# Designing a minibinder against an MBL fold metallo-hydrolase

The target is an MBL fold metallo-hydrolase from Bacillales.

Target sequence: MKNRIETFRGSEHFRLNHIADSVIAAIAIPGTGSLGNAAIIDLGDTTVVVDTFSTIQAAEDLKAAAEYLTGNPVSYVINTHWHSDHTSGNQVFIPTAQIISTSTTREIMDSFSRDRLTKYKENMDQMYQAIDELEEQIQQETDEKLKREMAWENASDREFMKMLPNLVHSLPTITFDQLMTIHGSNRSIQLITFGGGHTQSDAIVYIPEDKIAVTGDLVLSKHHPVLTHANPQEWLNILEQVELLDVETIVPGHGEVCSLHELHEVKGYITNIMKIVTEAVQSNRSIDEIEVPKEYHDWYFTTYFKTNLSKVHAMITKLED

Starting binder sequence: MDFKYFYKLTDKNGNEFEVYVHKTKKGIEISLSFEAYLEFRALFGPDALKKNPKLRFRLFFNQ

A model of the two together, with the target as the first chain:
Amino acid sequence: MKNRIETFRGSEHFRLNHIADSVIAAIAIPGTGSLGNAAIIDLGDTTVVVDTFSTIQAAEDLKAAAEYLTGNPVSYVINTHWHSDHTSGNQVFIPTAQIISTSTTREIMDSFSRDRLTKYKENMDQMYQAIDELEEQIQQETDEKLKREMAWENASDREFMKMLPNLVHSLPTITFDQLMTIHGSNRSIQLITFGGGHTQSDAIVYIPEDKIAVTGDLVLSKHHPVLTHANPQEWLNILEQVELLDVETIVPGHGEVCSLHELHEVKGYITNIMKIVTEAVQSNRSIDEIEVPKEYHDWYFTTYFKTNLSKVHAMITKLED
Amino acid sequence: MDFKYFYKLTDKNGNEFEVYVHKTKKGIEISLSFEAYLEFRALFGPDALKKNPKLRFRLFFNQ
């Protein structure tokens, strides 16, 4: 498998990182129509893919990489959660693969996500107009890091729009509630949920033999977590459960392959945001003047820091109800 | 509380969409989904950004 990475044709959408004999991380390249990461797992007699990127072309490259590198067809696709940057490529893998998620993730995909895709297809002209308006706004931005990150997001949205007429909503066909094990000839994997932290329901893929967890957006490496669909306290509780697994290596939802160190950084971030906002509310101070803490200055997608402050403020003051 | 950092918009199907608002030194920034953006345009017109140079959007489009 390692020698085959060097001969694979490559992709403009992701880089491949061989992290164990049976495990390859596919790390998204910002601005190319990929945002969230994916993973390829060789079970010996079949291939598992975890998450499917944002676009048909990225997912086609992922399938080609998975089948070339393992020498086996993809029989299973696992969706860690319902967000479109992890699920939009699902159509590329059917009907030959079964798509697996938690029951709750499938329910959200069959309701909110389905309605959203219909609304997107019905309003493509307005979506392009929004992207163009944001492009004008980006050109006026003077902070070079912020400008670059906004440009990456806007470019990825434009790539998504190119594929949107051909996107077909493709639901999980197998669901689990707590734990499912898939046994291959050379490897077994565990699909686990401890509940909903980043979303209403988050799954991880644990490979005990390799001490690897594929976490979706429960863990991010040098990226601001996104709290817009989150339950921050449950997210912390879930990360404590992941710490109890025998894990040495993490494929995060965004960013480079990492470890429990980055899991602890996500815990710290969530704890810090909750503390900062709580103290501001208790002191009748606005959150407008709160700056990104120095420890997060090199983290990607700084714009989410302010959004996260507003979300947590709403939760503490009960304005989201 | 005089200033609100959070709003909900509701579409015709009853789906709720969150809108996050914060002040910056350049003005007011609104972070929202595309669905919320459509409802915003229905309320304030398609040219709201051009009419209000201190008002900026951020879309979390691919969540």

Everything said here about structures and binding comes from computational prediction, not from measurement.

## Round 1: Y20I and F60V

The binder's Tyr20, on strand 2, lies against the target's Thr228, Thr307, Ser310 and Lys311, while Phe60, on strand 4, only grazes target Tyr304. With both aromatic rings replaced, the design is predicted to bind worse, and the starting design remains the incumbent, or best so far.

Ile20 reaches only Thr307 and Lys311, and Val60 stays marginal. A branched side chain probably covers this patch less well than a flat ring, though either mutation could be responsible.

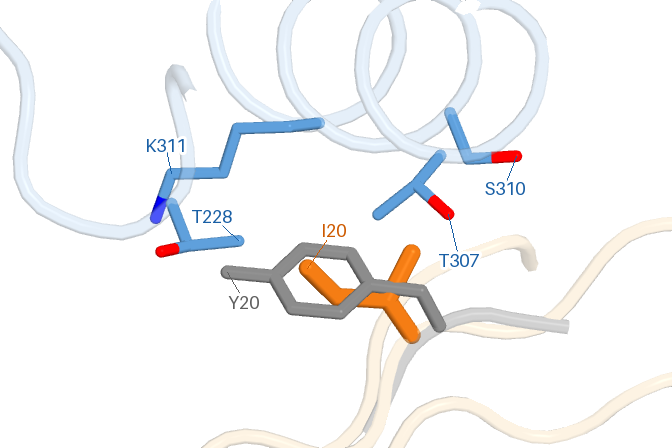
Y20I beside target Thr228, Thr307, Ser310 and Lys311, with the old side chain gray, the new one orange and target residues blue. In every panel, a dashed line is a polar contact in that particular model; a bond that most other predictions lack is treated as absent in the text.

## Round 2: F6N and K8L

On binder strand 1, Phe6 rests on target Ala314, Leu319 and Glu320, and Lys8 hydrogen-bonds to the backbone of Glu320. Predicted binding is about the same, so neither mutation is kept.

Asn6 retains only Ala314, and Leu8 makes no lasting contact. The target's C-terminal tail seems to offer little worth holding.

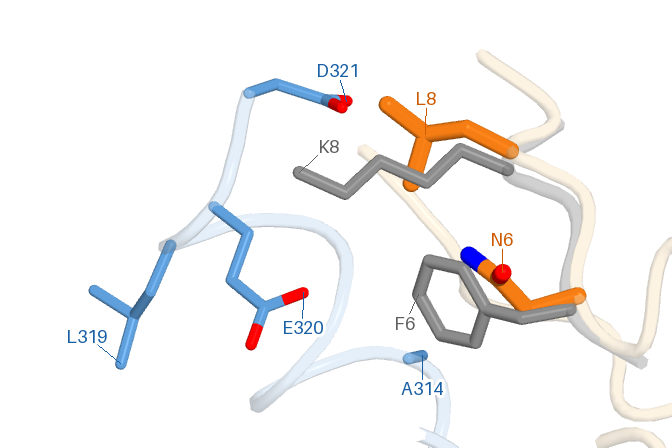
F6N and K8L near target Ala314, Leu319, Glu320 and Asp321.

## Round 3: F6A and N62H

Phe6 is mutated again, along with Asn62, which sits in the binder's C-terminal loop and makes a backbone hydrogen bond to target Ser84. This design is predicted to bind better and becomes the incumbent.

Ala6 hardly reaches Ala314. His62 bonds to Ser84 through both backbone and side chain, and lies against target Leu35, Asp85 and Phe160. A polar ring plausibly suits this mix of polar and hydrophobic neighbors, but the gain belongs to the pair of mutations.

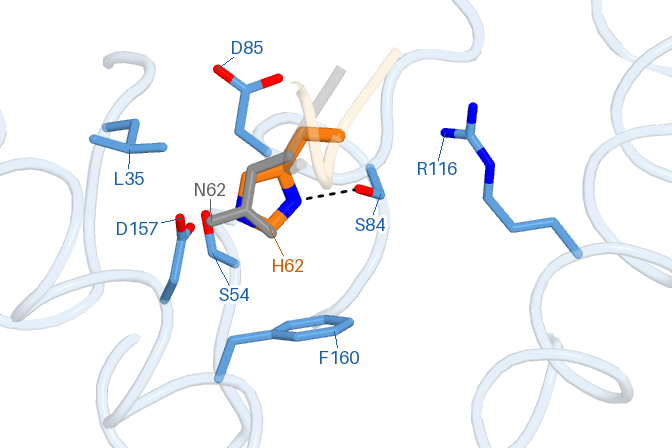
N62H among target Leu35, Ser84, Asp85 and Phe160.

## Round 4: S31P and R41Q

Ser31, on binder strand 3, hydrogen-bonds to target Thr307. Arg41, on the binder's helix, bonds to target Gln126 and Gln129 and forms a salt bridge with Glu133. Predicted binding is far weaker, and the incumbent stands.

Pro31 loses hold of the target, and the shorter, uncharged Gln41 only brushes the glutamines. Proline also lacks the backbone NH used in strand pairing and may distort the sheet. Both mutations offer reasonable explanations for the large drop.

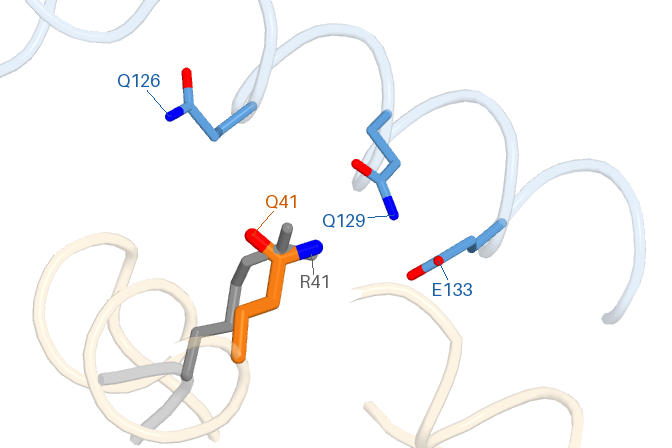
R41Q facing target Gln126, Gln129 and Glu133.

## Round 5: E18N and Y20F

Both positions lie on binder strand 2, where Glu18 forms a salt bridge with target Lys318 and Tyr20 covers the patch around Thr307. The variant ranks level with the incumbent and is set aside.

Asn18 trades the salt bridge for a hydrogen bond to the backbone of target Thr228. Phe20 preserves the tyrosine's contacts. Together with round 1, this suggests that the ring matters more than its hydroxyl.

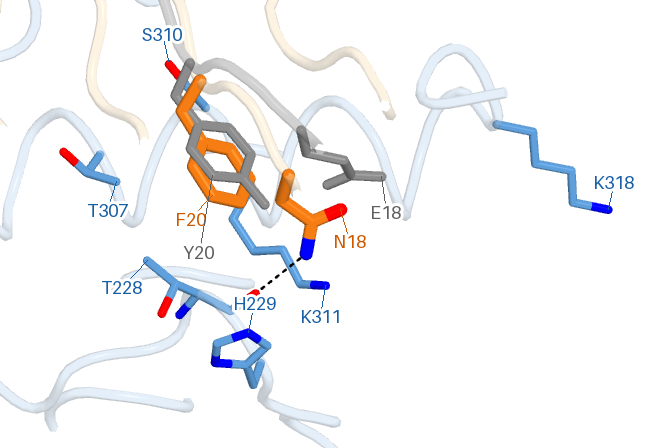
Y20F and E18N with target Thr228, Thr307, Ser310, Lys311 and Lys318.

## Round 6: F17K

Phe17, on binder strand 2, makes only glancing contact with target Phe112 and Lys119. The mutation leaves predicted binding essentially unchanged and is not adopted.

Lys17 places a positive charge near Lys119, and binder Asp11 loses its salt bridge to that residue. The absence of a clear penalty may mean that water screens the charges at this edge of the interface.

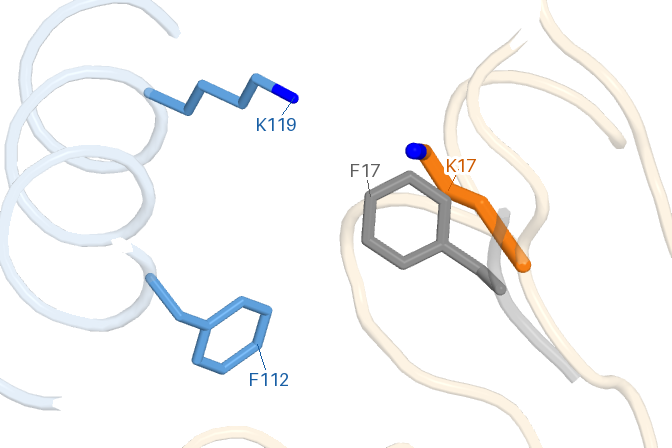
F17K next to target Phe112 and Lys119.

## Round 7: Y5D

Tyr5, in the binder's N-terminal loop, nestles among target Ile287, Asp288, Ser310 and His313, hydrogen-bonding to Asp288 and the backbone of Ile287. With aspartate here, the design is predicted to bind more weakly, so Tyr5 stays.

Asp5 touches and bonds to His313, but gives up the remaining packing and brings a negative charge close to Asp288. Lost coverage and repulsion probably both contribute. As a lone mutation, this is direct evidence that position 5 matters.

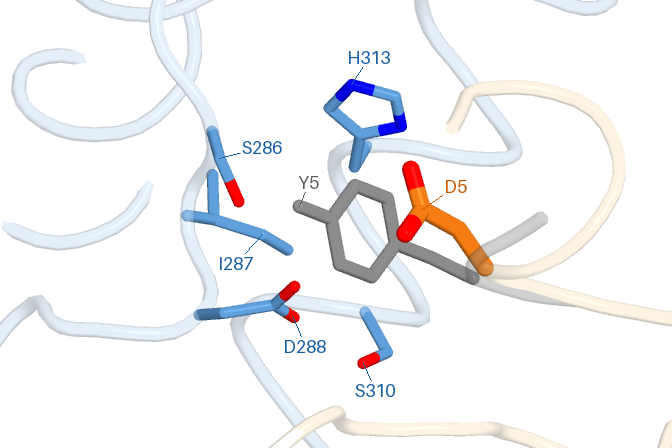
Y5D among target Ile287, Asp288, Ser310 and His313.

## Round 8: K26T and H62N

Lys26, in a binder loop, forms a salt bridge with target Glu141. His62, which contacts target Leu35, Ser84, Asp85 and Phe160, reverts to asparagine. There is no clear change in predicted binding, and the incumbent is retained.

Thr26 has no persistent partner, while Asn62 touches Leu35 and finds a hydrogen bond to target Asp157. That bond may compensate for the lost contacts, which cautions against crediting histidine alone for round 3.

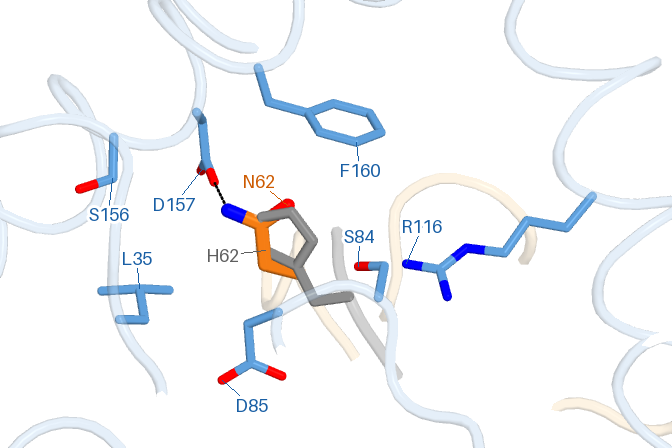
H62N with target Leu35, Ser84, Asp85, Asp157 and Phe160.

## Round 9: F61I

Phe61, in the binder's C-terminal loop, sits against target Met127, Ile131, Asp157 and Met161, and its backbone hydrogen-bonds to Tyr120. Predicted binding is stronger with isoleucine, and this design takes over as the incumbent.

Ile61 keeps the backbone bond, Met127 and Asp157, but exchanges Ile131 and Met161 for packing against Tyr120 and Phe160. A compact hydrophobic side chain appears to seat better between these target helices than the larger ring.

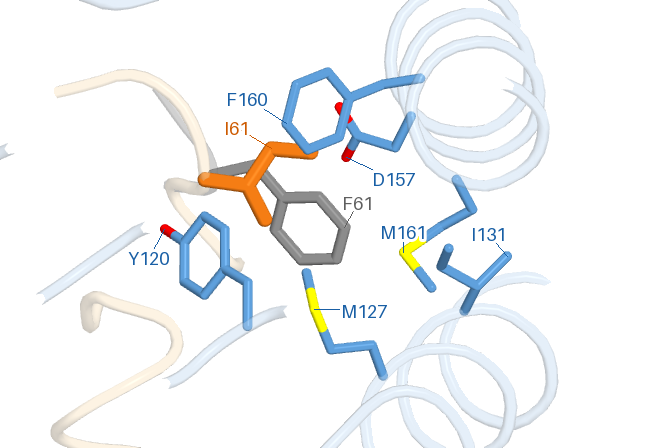
F61I among target Tyr120, Met127, Ile131, Asp157, Phe160 and Met161.

## Round 10: F57W

Phe57, on binder strand 4, lies along target Ala130, Glu133, Leu134 and Gln137, with a backbone hydrogen bond to Gln137. The tryptophan variant ranks about the same and is not carried forward.

Trp57 keeps Ala130, Leu134 and the backbone bond. Either ring seems able to cover the hydrophobic part of this helix, and extra bulk brings no evident benefit.

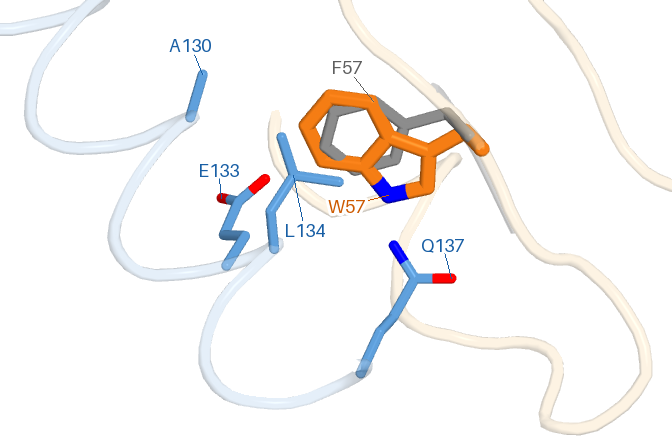
F57W along target Ala130, Glu133, Leu134 and Gln137.

## Round 11: F3L and R56L

Phe3, near the binder's N-terminus, just reaches target Asp288. Arg56, on strand 4, leans on target Gln137 and forms a salt bridge with Glu141. The design is predicted to bind about as well as the incumbent, which stays.

Leu3 settles against target Arg285 and Ser286, while Leu56 loses the salt bridge and only skims Gln137. Either that bridge contributes little or the new packing offsets its loss.

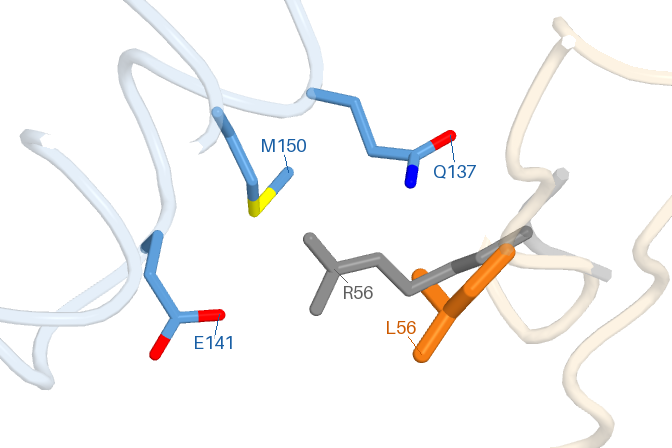
R56L near target Gln137, Glu141 and Met150.

## Round 12: E18L and F34M

In the incumbent, Glu18 has only slight contact with target Lys311. Phe34, on the binder's helix, presses against target Tyr120, Asn123, Gln126 and Met127. Predicted binding holds steady, and neither mutation is kept.

Leu18 touches target Glu320. Met34 retains Tyr120 and Met127 and adds Ala130, suggesting that a flexible hydrophobic side chain can stand in for the ring.

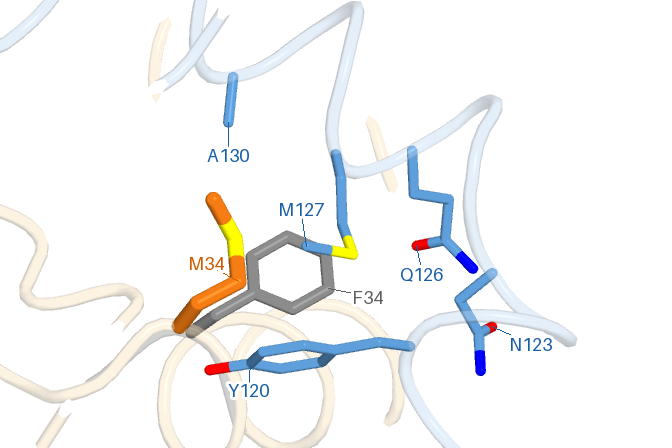
F34M against target Tyr120, Asn123, Gln126, Met127 and Ala130.

## Round 13: K8F and V21S

Binder Lys8 by now has no consistent contact with the target, and Val21, on strand 2, uses only its backbone to bond to target Ser310. The pair is predicted to bind more tightly, making this the new incumbent.

Phe8 also stays clear of the target, and Ser21 keeps the same backbone bond, so the contacts do not explain the gain. An effect on the binder's own sheet is possible.

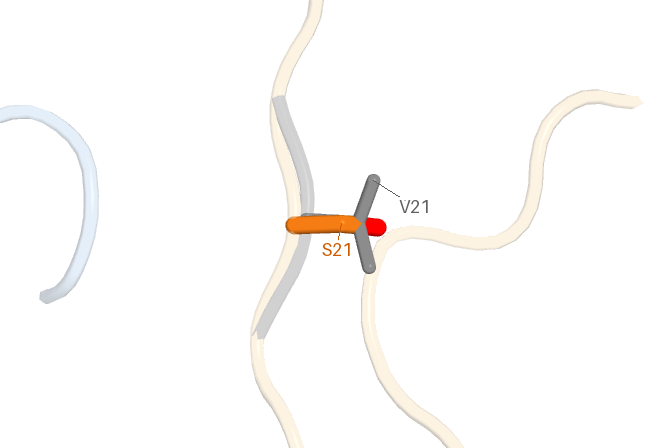
V21S, with no target residue close enough to be drawn.

## Round 14: I61W

Binder Ile61 fits among target Tyr120, Met127, Asp157 and Phe160, with its backbone bonded to Tyr120. Tryptophan here ranks lower, and isoleucine is retained.

Trp61 touches only Asp157 and Phe160, and the backbone bond is gone. The order of isoleucine above both phenylalanine and tryptophan suggests limited room, with the bulky indole displacing the loop.

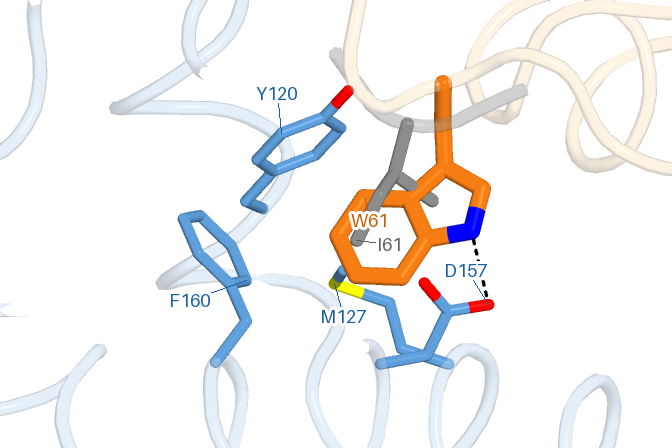
I61W among target Tyr120, Met127, Asp157 and Phe160.

## Round 15: H22Y and P46N

His22, on binder strand 2, rests against target Lys306, and binder Pro46 lies at the fringe of target Glu133. The prediction shows no real difference in binding, so the incumbent continues.

Tyr22 lies against the same lysine, and Asn46 only brushes Gln129 and Glu133. Each new residue does much the same job as the old one, which fits the outcome.

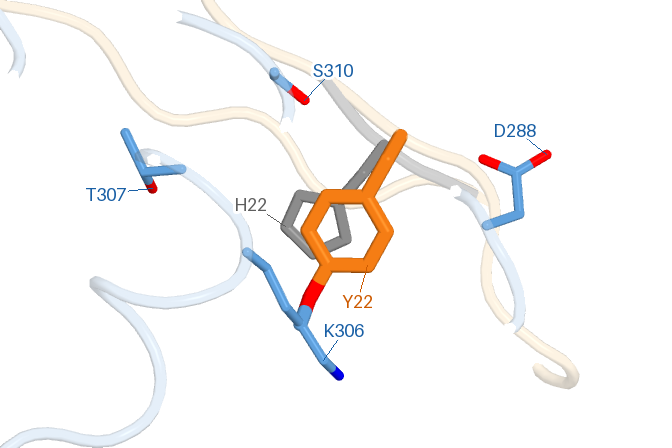
H22Y near target Asp288, Lys306, Thr307 and Ser310.

## Round 16: Y5P and R41K

Binder Tyr5 hydrogen-bonds to target Ile287 and Asp288, and binder Arg41 engages target Gln126, Gln129 and Glu133. The double mutant is predicted to bind worse and is dropped.

Pro5 still touches Ile287, Ser310 and His313 but loses the tyrosine's hydrogen bonds. Lys41 preserves the Glu133 salt bridge without bonding to the glutamines, which arginine's broad guanidinium group can reach. Lost hydrogen bonding at either site could explain the decline.

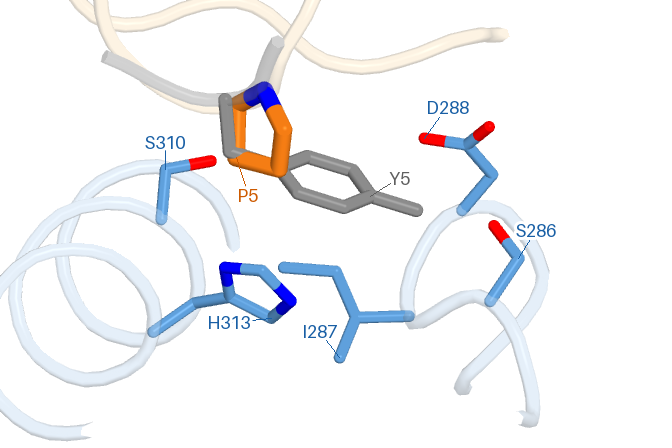
Y5P beside target Ile287, Asp288, Ser310 and His313.

## Round 17: Y5P and F60N

Binder Tyr5, with its bonds to target Ile287 and Asp288, again becomes proline. Phe60, which now lies firmly against target Tyr304, becomes asparagine. Weaker binding is predicted, and the incumbent holds.

Pro5 again lacks the hydrogen bonds, and Asn60 only grazes target Tyr120 and Tyr304. Every replacement of Tyr5 ranks lower, consistent with a need for its ring and hydroxyl. Both replacements of Phe60 also accompany declines, but neither is tested alone.

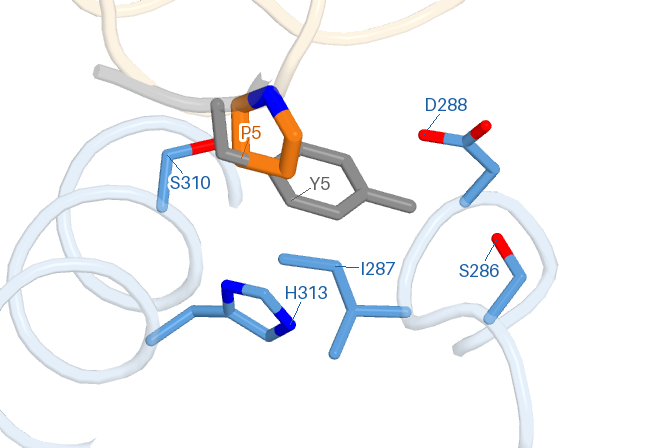
Y5P with target Ser286, Ile287, Asp288, Ser310 and His313.

## What the target wants from a binder

The best design is the incumbent from round 13, carrying F6A, K8F, V21S, F61I and N62H. It is predicted to bind far better than the starting design, with a confidently modelled interface.

Final binder sequence: MDFKYAYFLTDKNGNEFEVYSHKTKKGIEISLSFEAYLEFRALFGPDALKKNPKLRFRLFIHQ

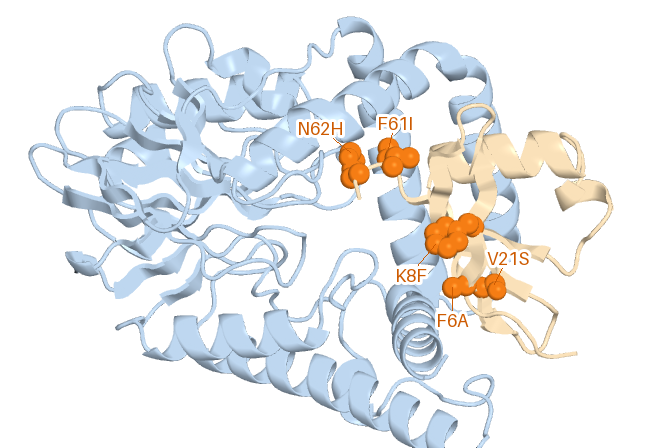
The whole final complex, with the target pale blue, the binder pale orange and side chains that differ from the start as orange spheres.

The clearest evidence comes from single mutations. The predictions favor a compact hydrophobic residue, isoleucine, at binder position 61, where it meets target Tyr120, Met127 and Phe160. At position 5 they favor tyrosine, which both covers and hydrogen-bonds to the target loop at Ile287 and Asp288. Position 57 accepts either phenylalanine or tryptophan over target Ala130 and Leu134.

Paired mutations give less certain guidance. The predictions lean toward aromatic rings at binder positions 20 and 60, against target Thr307 and Tyr304 respectively, and phenylalanine or methionine at 34, against Tyr120 and Met127. They also favor keeping Ser31 for target Thr307, Arg41 for target Gln126, Gln129 and Glu133, and a polar residue such as histidine or asparagine at 62, near target Ser84. Phe8 and Ser21 are favored together, for reasons the contacts leave open.

The predictions disfavor bulky rings at binder position 61, aspartate at 5 beside target Asp288, and probably proline at 5 or 31. Contacts with the target's C-terminal tail and salt bridges to its Lys119 and Glu141 appear more negotiable.